Biochemist: A lone arginine sits at the end of an acidic loop in our target, the bacterial NADH dehydrogenase (ubiquinone) 24 kDa subunit. The binder is an antibody Fv, numbered sequentially along each chain.

Target: MVLKVCVGSACHIKGSEQVIQILQKCIKESDMEDRITLKASFCLGNCTEAVSVTVDDGEEVFSLSPQNTAEFFKNIMKKVI

Starting design: VH: QVQLVQSGAEVKKPGSSVKVSCKASGGTFTSLNFSWVRQAPGQGLEWMGWIVSIIDDTNYAQKFQGRVIITADESSNTAYMELNSLKSEDTAVYYCAKPGYEEIGGEEISLGNAFGIWGQGTMVTVSS VL: DIVLTQTPLSLPVSLGDQASISCRSSQSLLDSNGNTFLHWYLQKPGQSPKLLIYKASNRASGVPDRFSGSGSGTDFTLKISRVEAEDLGVYFCSQTFDISSYTFGAGTKLELK

Folding the sequences together gives this model.
């Protein structure tokens, strides 16, 4: 599973670095390092009001903040199976 | 290196409950992730469930769903496994286990959730 | 649940023999990242299990190089090039491919003839 986090200027102001740090901690502390890869990317359009994240280059774009990132991770962890 | 020390052996009657503790100590560890594995006398290993504390989630093997409760106390680095409605077939050694890691070139390498660290085991005997 | 079938269930040996233990999975344990979630443990009498091999072929720290793991997909082998007395006990394969249901093989008892 590949999580891509937008690091463009709009997403940076909205806390992309904090979202990445939380996702890195979740991956490490849930022992999912072998299954989930975190990558940064530029979003050259369709930026959300929060930090844009995609799963496996899927069509759905998730809007993450520092406050909802752990709950997002819990939900995607169930999909790795 | 992290060490897991479990509570002592217990003798229980059918229909009662048991709660086994597992304390992590020594070394530096980054997670409160524990699994519980049991072994009936002369039998193989059976995974019961895990807890992943960072996301406040537990997962139980279907066989134990509804009878097992796995918890952790972050302040004491201790995991607990409670098994309810005990039967004679629950007589077993109960192990706590953690994912291990390998260090190569100063970097931690994941073991694919393999159990690198085991407690000493706790014998639970259920007899009438 | 993923079923792991170990063969043989009992393996009588003399010290110095080569030993080979098989584990077959009911489904592939290889994920899209190229990781194989099959592991091997040794349980000596009266002891807790000890990790020998993780992710099919990687020796855990402190495991002698006479132990080797191989295989991918569904068929896996643990080999001991020269059996020593401390190698006696029960060997288990285990899968963590399905994080919702970890499973173990039934075990292979390595014992003296």
């Amino acid at each position: 599973m590949v999580l891509k986090v937008c690091v463009g200027s709009a997403c940076h102001i909205k806390g992309s670095e904090q979202v990445i740090q939380i996702l890195q901690k979740c991956i490490k502390e849930s022992d999912m390092e072998d299954r989930i890869t975190l990558k940064a990317s530029f979003c050259l359009g369709n930026c959300t009001e929060a930090v844009s994240v995609t799963v496996d280059d899927g069509e759905e774009v998730f809007s993450l903040s520092p406050q909802n990132t752990a709950e997002f991770f819990k939900n995607i962890m169930k999909k790795v199976i | 290196q992290v060490q897991l020390v479990q509570s002592g052996a217990e003798v229980k009657k059918p229909g009662s409950s048991v709660k086994v503790s597992c304390k992590a100590s020594g070394g530096t560890f980054t997670s409160l992730n524990f699994s519980w594995v049991r072994q009936a006398p002369g039998q193989g290993l059976e995974w019961m469930g895990w807890i992943v504390s960072i996301i406040d989630d537990t997962n139980y093997a279907q066989k134990f769903q509804g009878r097992v409760i796995i918890t952790a106390d972050e302040s004491s680095n201790t995991a607990y496994m409670e098994l309810n409605s005990l039967k004679s077939e629950d007589t077993a050694v109960y192990y706590c286990a953690k994912p291990g890691y390998e260090e190569i070139g100063g970097e931690e390498i994941s073991l694919g959730n393999a159990f690198g660290i085991w407690g000493q085991g706790t014998m639970v005997t259920v007899s009438s | 649940d993923i079923v792991l079938t170990q063969t043989p269930l009992s393996l009588p040996v003399s010290l110095g023999d080569q030993a080979s233990i098989s584990c077959r999975s009911s489904q592939s344990l290889l994920d899209s990242n190229g990781n194989t979630f099959l592991h091997w443990y040794l349980q000596k009498p009266g002891q807790s299990p000890k990790l020998l091999i993780y992710k099919a072929s990687n020796r855990a720290s402190g495991v002698p190089d006479r132990f080797s793991g191989s295989g991918s997909g569904t068929d896996f082998t643990l080999k001991i090039s020269r059996v020593e007395a401390e190698d006696l006990g029960v060997y288990f394969c285990s899968q963590t491919f399905d994080i919702s249901s970890y499973t173990f093989g039934a075990g292979t008892k390595l014992e003296l003839k």

How do they meet?

Structural biologist: Every structure and outcome here is computed, with nothing measured at the bench. I prefix binder residues with VH or VL; the rest are the target's. That arginine, R35, hydrogen-bonds to the backbones of VL T96 and VL F97, while its neighbour D34 pairs with VL K55. VH N33 bonds to E29 and D31, and CDR-H2 lays hydrophobic side chains against two target helices.

Biochemist: What do VH I109Y, VL F37Y and VL F97L do in the first round?

Structural biologist: They are predicted to be tolerated, without gain, so the starting design remains the incumbent. VH 109 has no lasting contact either way, and VL Y37 still rests against D34 and R35. VL 97 bonds to R35 through its backbone, which leucine supplies too.

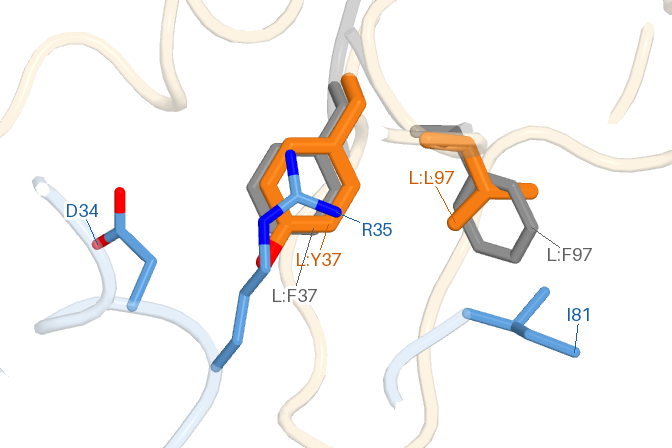
VL F37Y and VL F97L beside target D34, R35 and I81, with old side chains gray, new ones orange and target residues blue. The close-ups each come from a single predicted structure, whose polar contacts are dashed; some don't hold up in repeat predictions, and the text doesn't count them.

Biochemist: And VH N33Y, VH D56N and VH L111N?

Structural biologist: That set is expected to hurt badly, and the antibody cannot be placed reliably. VH D56 and VL-facing loop residue D34's neighbour, VH L111, only graze the target in the incumbent. I therefore suspect VH N33Y, since tyrosine could hardly reproduce asparagine's short-reach hydrogen bonds to E29 and D31.

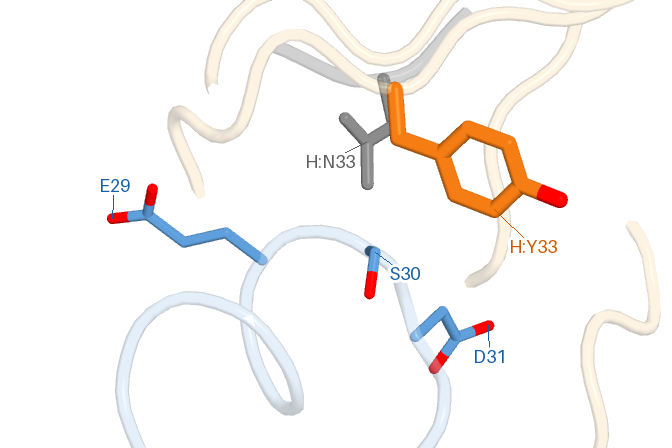
VH N33Y with target E29, S30 and D31.

Biochemist: How about VH L32S, VH N113L and VL N33K?

Structural biologist: These are predicted to stabilize the complex, and all three enter the incumbent. In CDR-H1, VH S32 bonds to the E29 backbone, where leucine has no steady contact. In CDR-H3, VH L113 trades hydrogen bonds with D31 and R35 for packing against D31 and M32. VL K33 gives up a bond to R35 but lies along D34 and R35, bonding to T37 and the E33 and D34 backbones. A long, positive side chain plausibly suits this acidic loop, though the credit is shared.

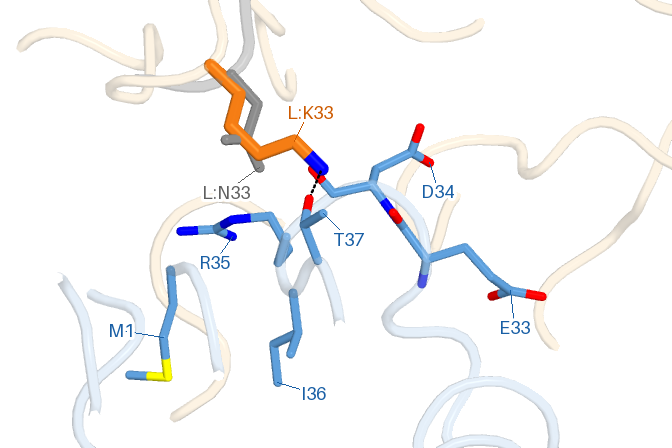
VL N33K with target E33, D34, R35 and T37.

Biochemist: From there, what of VH I55M, VH P99M and VL K33M?

Structural biologist: They are predicted to be severely damaging, leaving no trustworthy arrangement. Methionine cannot replace the hydrogen-bonding amine of VL K33. But VH P99 against D31 and VH I55 against F73 and K74 change too, so the cause stays open.

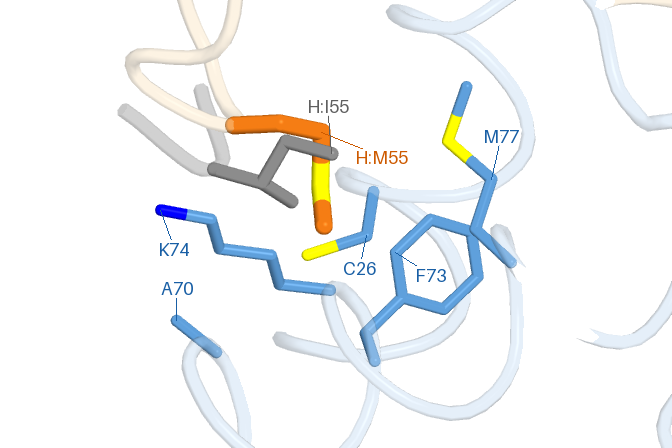
VH I55M with target F73, K74 and M77.

Biochemist: Next come VH F29Y, VH V52Y and VH L113F.

Structural biologist: Those are predicted to destabilize the complex greatly, and its geometry becomes uncertain. In the incumbent, VH F29 makes no steady contact, VH V52 meets S30, and VH L113 meets D31 and M32. Aromatic rings may be too bulky for the latter two sites.

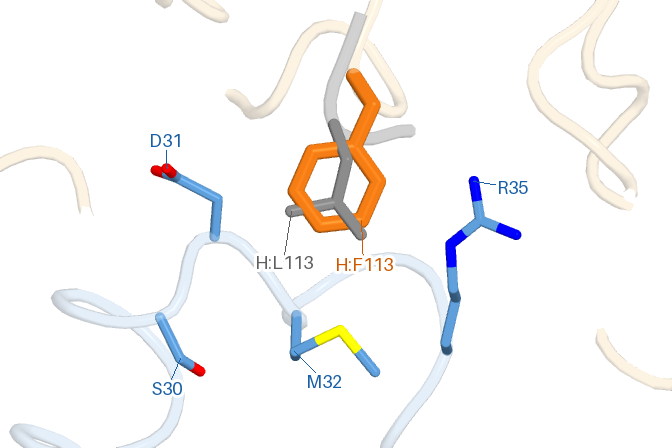
VH L113F with target S30, D31, M32 and R35.

Biochemist: What about VH I54F, VH L113D and VL F37I?

Structural biologist: They are expected to hurt, with no dependable structure to inspect. Aspartate at VH 113 would face D31, so repulsion is plausible. The other replacements may disturb the fit of VH I54 against K25, C26 and E29, and of VL F37 against D34 and R35.

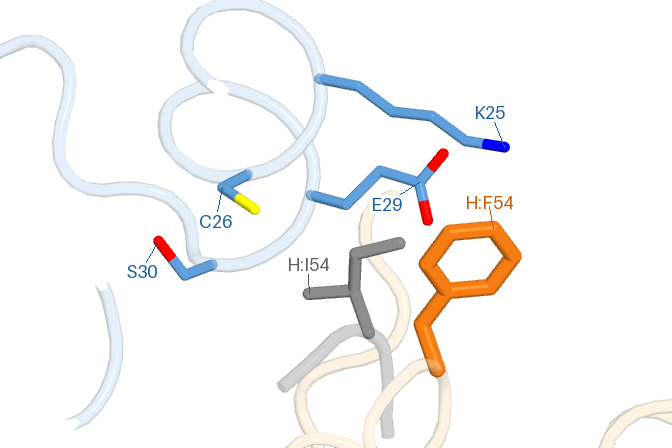
VH I54F, laid onto the earlier design's pose, with target K25, C26, E29 and S30.

Biochemist: And VL D31N, VL F37Y and VL F97V?

Structural biologist: The prediction is that they are tolerated, and the incumbent stays. VL N31 loses the aspartate's salt bridge to R35, and VL V97 loses the bond to R35 and the packing against I81. Meanwhile VL Y37 adds a bond to the D34 backbone and other residues take up R35, perhaps balancing the losses.

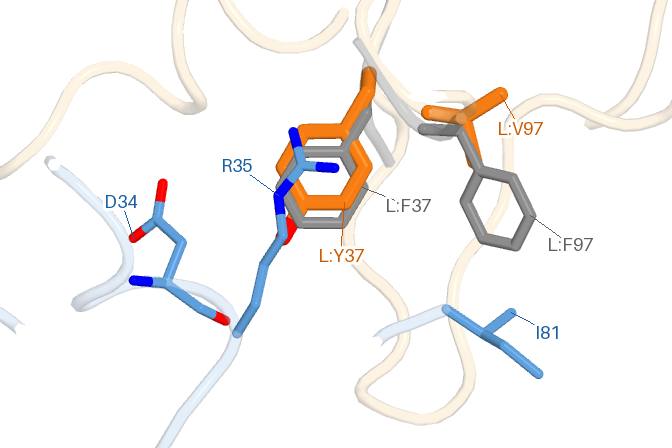
VL F37Y and VL F97V with target D34, R35 and I81.

Biochemist: How do VH D56W, VH G112L and VL N35S fare?

Structural biologist: They are predicted to be very damaging, and no convincing placement emerges. VH G112 and VL N35 both hydrogen-bond to D34 in the incumbent; leucine might crowd that loop and serine might fall short of it. Tryptophan also adds bulk near K74.

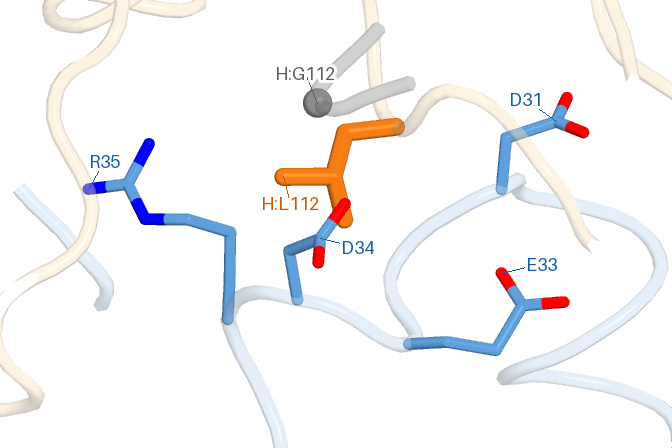
VH G112L, laid onto the earlier design's pose, with target D31, E33, D34 and R35.

Biochemist: What happens with VH S31D and VH G112N?

Structural biologist: The pair is predicted to destabilize the complex. The antibody sits differently: VH 31 loses its bond to D31, and VH 112 leaves D34 for L44. An acid facing an acid, or a side chain where glycine fits closely, could drive the move.

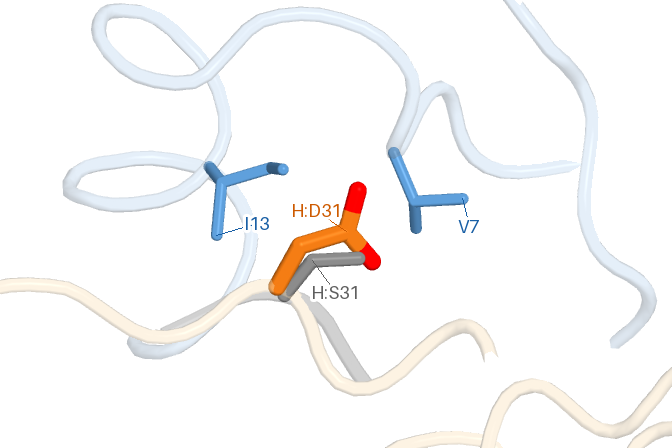
VH S31D, with the old binder laid onto the new pose, and target V7 and I13.

Biochemist: Then VH S32N, VL T96S and VL D98G?

Structural biologist: This round is expected to hurt. VL S96 gains a second bond to R35, and VL G98 gives up only a glancing contact with I81. VH N32, however, loses both of serine's bonds to the E29 backbone, which suggests that this spot prefers a very small side chain.

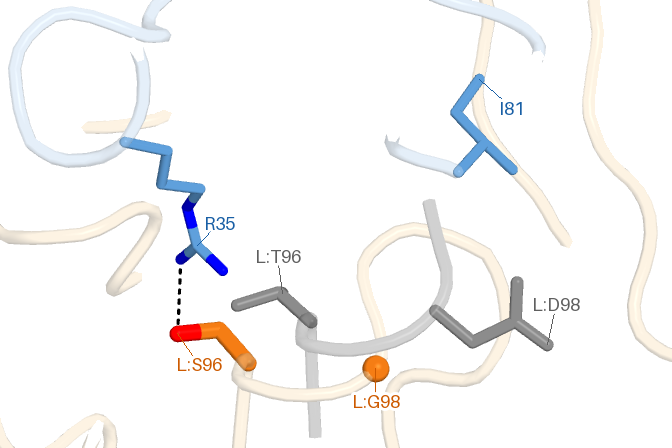
VL T96S and VL D98G with target R35 and I81.

Biochemist: What of VH F29Q, VH I54Q and VL F37K?

Structural biologist: Heavy damage is predicted, with no reliable view of the new contacts. Glutamine makes the VH 54 packing site polar, and lysine replaces a ring with a positive charge beside R35. VH F29 might matter indirectly by supporting its own loop.

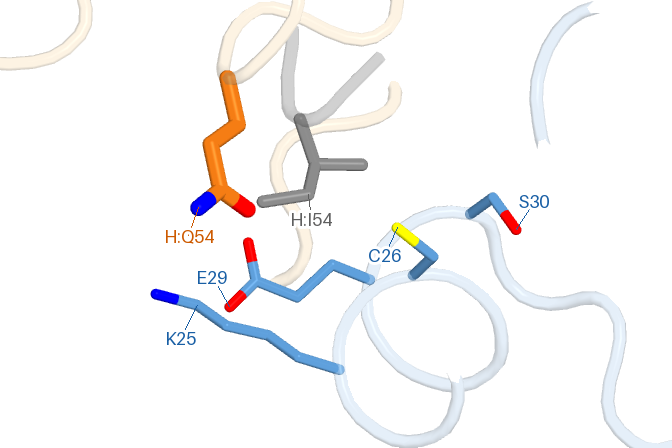
VH I54Q, laid onto the earlier design's pose, with target K25, C26, E29 and S30.

Biochemist: And VH V52L with VH I55M?

Structural biologist: Together they are predicted to be advantageous, giving a new incumbent. VH L52 keeps valine's contact with S30 and also reaches M77, while VH M55 covers F73 and K74 as isoleucine does. One extra carbon at VH 52 may fill a hydrophobic gap, though neither replacement appears alone.

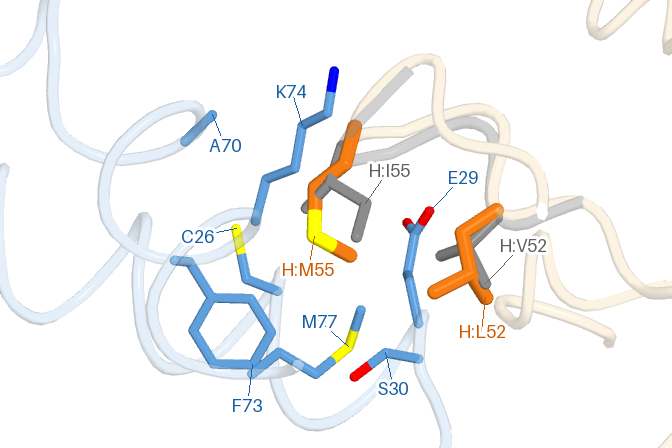
VH V52L and VH I55M with target S30, F73, K74 and M77.

Biochemist: How about VH M55I, VH S110E and VL F37Y?

Structural biologist: That combination is predicted to destabilize the complex strongly. VH E110 replaces a hydrogen bond to D34 with a negative charge close to it, the likeliest cause. VH I55 still meets F73 and K74. VL Y37 keeps only R35, but that replacement is tolerated in two earlier sets.

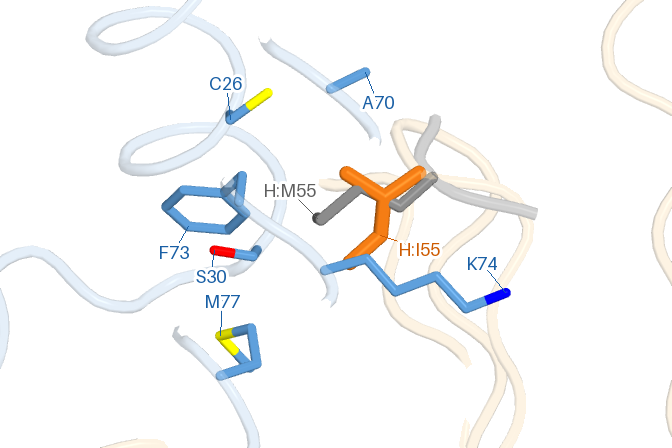
VH M55I with target F73, K74 and M77.

Biochemist: What if VH M55I comes with VL F97Y?

Structural biologist: Then it is predicted to be tolerated, and the incumbent is unchanged. Both positions keep their contacts, with VL Y97 bonding to R35 and resting against I81. That strengthens the suspicion of the glutamate in the previous round.

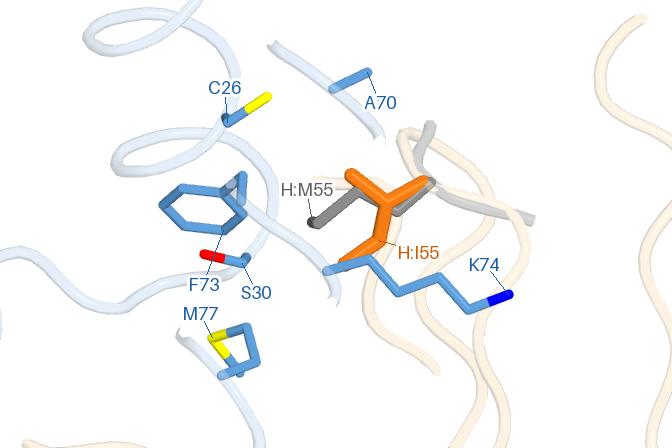
VH M55I with target A70, F73, K74 and M77.

Biochemist: And VH M55I with VH Y101R and VH L111Q?

Structural biologist: This set is expected to help, and all three carry forward. Where tyrosine has no steady contact, VH R101 forms salt bridges with D31 and E33 and bonds to the K28 backbone. VH I55 keeps the same partners and VH Q111 still only brushes D34, so matching the loop's negative charge is the probable explanation.

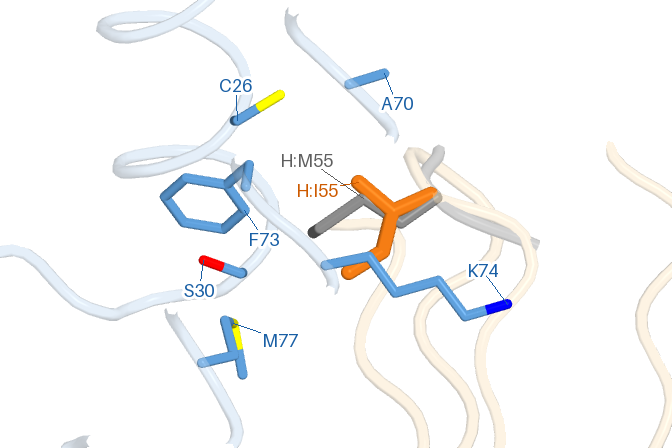
VH M55I with target C26, S30, F73 and K74.

Biochemist: What do VH T30V, VH S110T and VL F97K do?

Structural biologist: They are predicted to be neutral, so the incumbent holds. VH T110 preserves the hydrogen bond to D34 and adds contact with E33. VL K97 loses I81 but keeps its backbone bond to R35, and VH 30 stays at the fringe near E29.

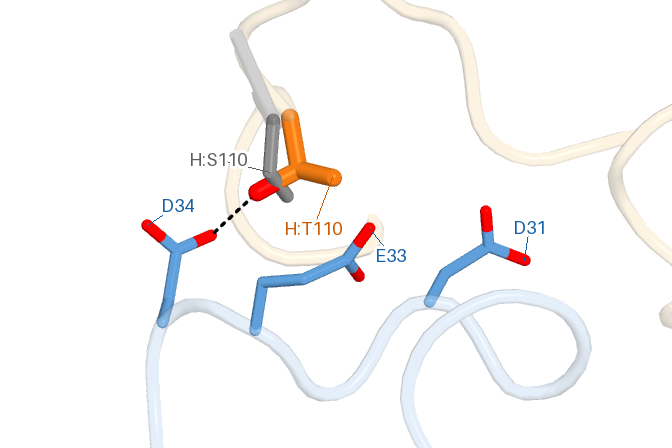
VH S110T with target D31, E33 and D34.

Biochemist: And VH S31G with VH Q111R?

Structural biologist: These are predicted to be damaging. Glycine lacks the hydroxyl of VH S31, and the bonds to E29 and D31 disappear, as does a neighbouring backbone bond from VH S32. VH R111 finds no steady partner, so positive charge seems useful only where it reaches one.

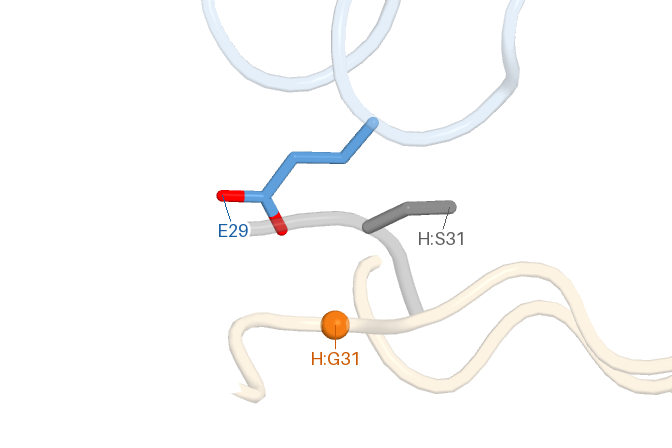
VH S31G, with the old binder laid onto the new pose, and target E29.

Biochemist: Which design comes out best overall?

Structural biologist: The one carrying VH L32S, VH V52L, VH Y101R, VH L111Q, VH N113L and VL N33K. It is predicted to be far better than the start, with moderate confidence in its interface.

Final design: VH: QVQLVQSGAEVKKPGSSVKVSCKASGGTFTSSNFSWVRQAPGQGLEWMGWILSIIDDTNYAQKFQGRVIITADESSNTAYMELNSLKSEDTAVYYCAKPGREEIGGEEISQGLAFGIWGQGTMVTVSS VL: DIVLTQTPLSLPVSLGDQASISCRSSQSLLDSKGNTFLHWYLQKPGQSPKLLIYKASNRASGVPDRFSGSGSGTDFTLKISRVEAEDLGVYFCSQTFDISSYTFGAGTKLELK

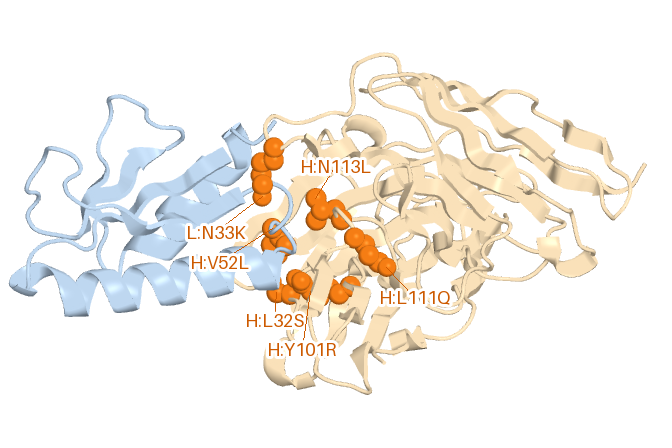
The whole final complex, with the target pale blue, the binder pale orange and side chains that differ from the start as orange spheres.

Biochemist: So what does this target want from a binder?

Structural biologist: Around the loop from D31 to R35, the predictions favor well-placed positive side chains: VH R101, VL K33 and VL K55. They also favor small hydrogen-bonding residues, namely VH S31, VH S32 and VH N33 along E29 to D31, and serine or threonine at VH 110 beside D34, with glycine kept at VH 112.

For packing, they favor medium aliphatic side chains: leucine at VH 52 and VH 113, isoleucine at VH 54, and isoleucine or methionine at VH 55. An aromatic ring suits VL 37, whereas VL 97, which holds R35 through its backbone, accepts varied side chains.

They disfavor new acids facing D31 or D34, aromatic bulk at VH 33, 52, 54 or 113, and losing the CDR-H1 hydrogen bonds. Because the replacements come in groups, each preference for a single position remains an inference.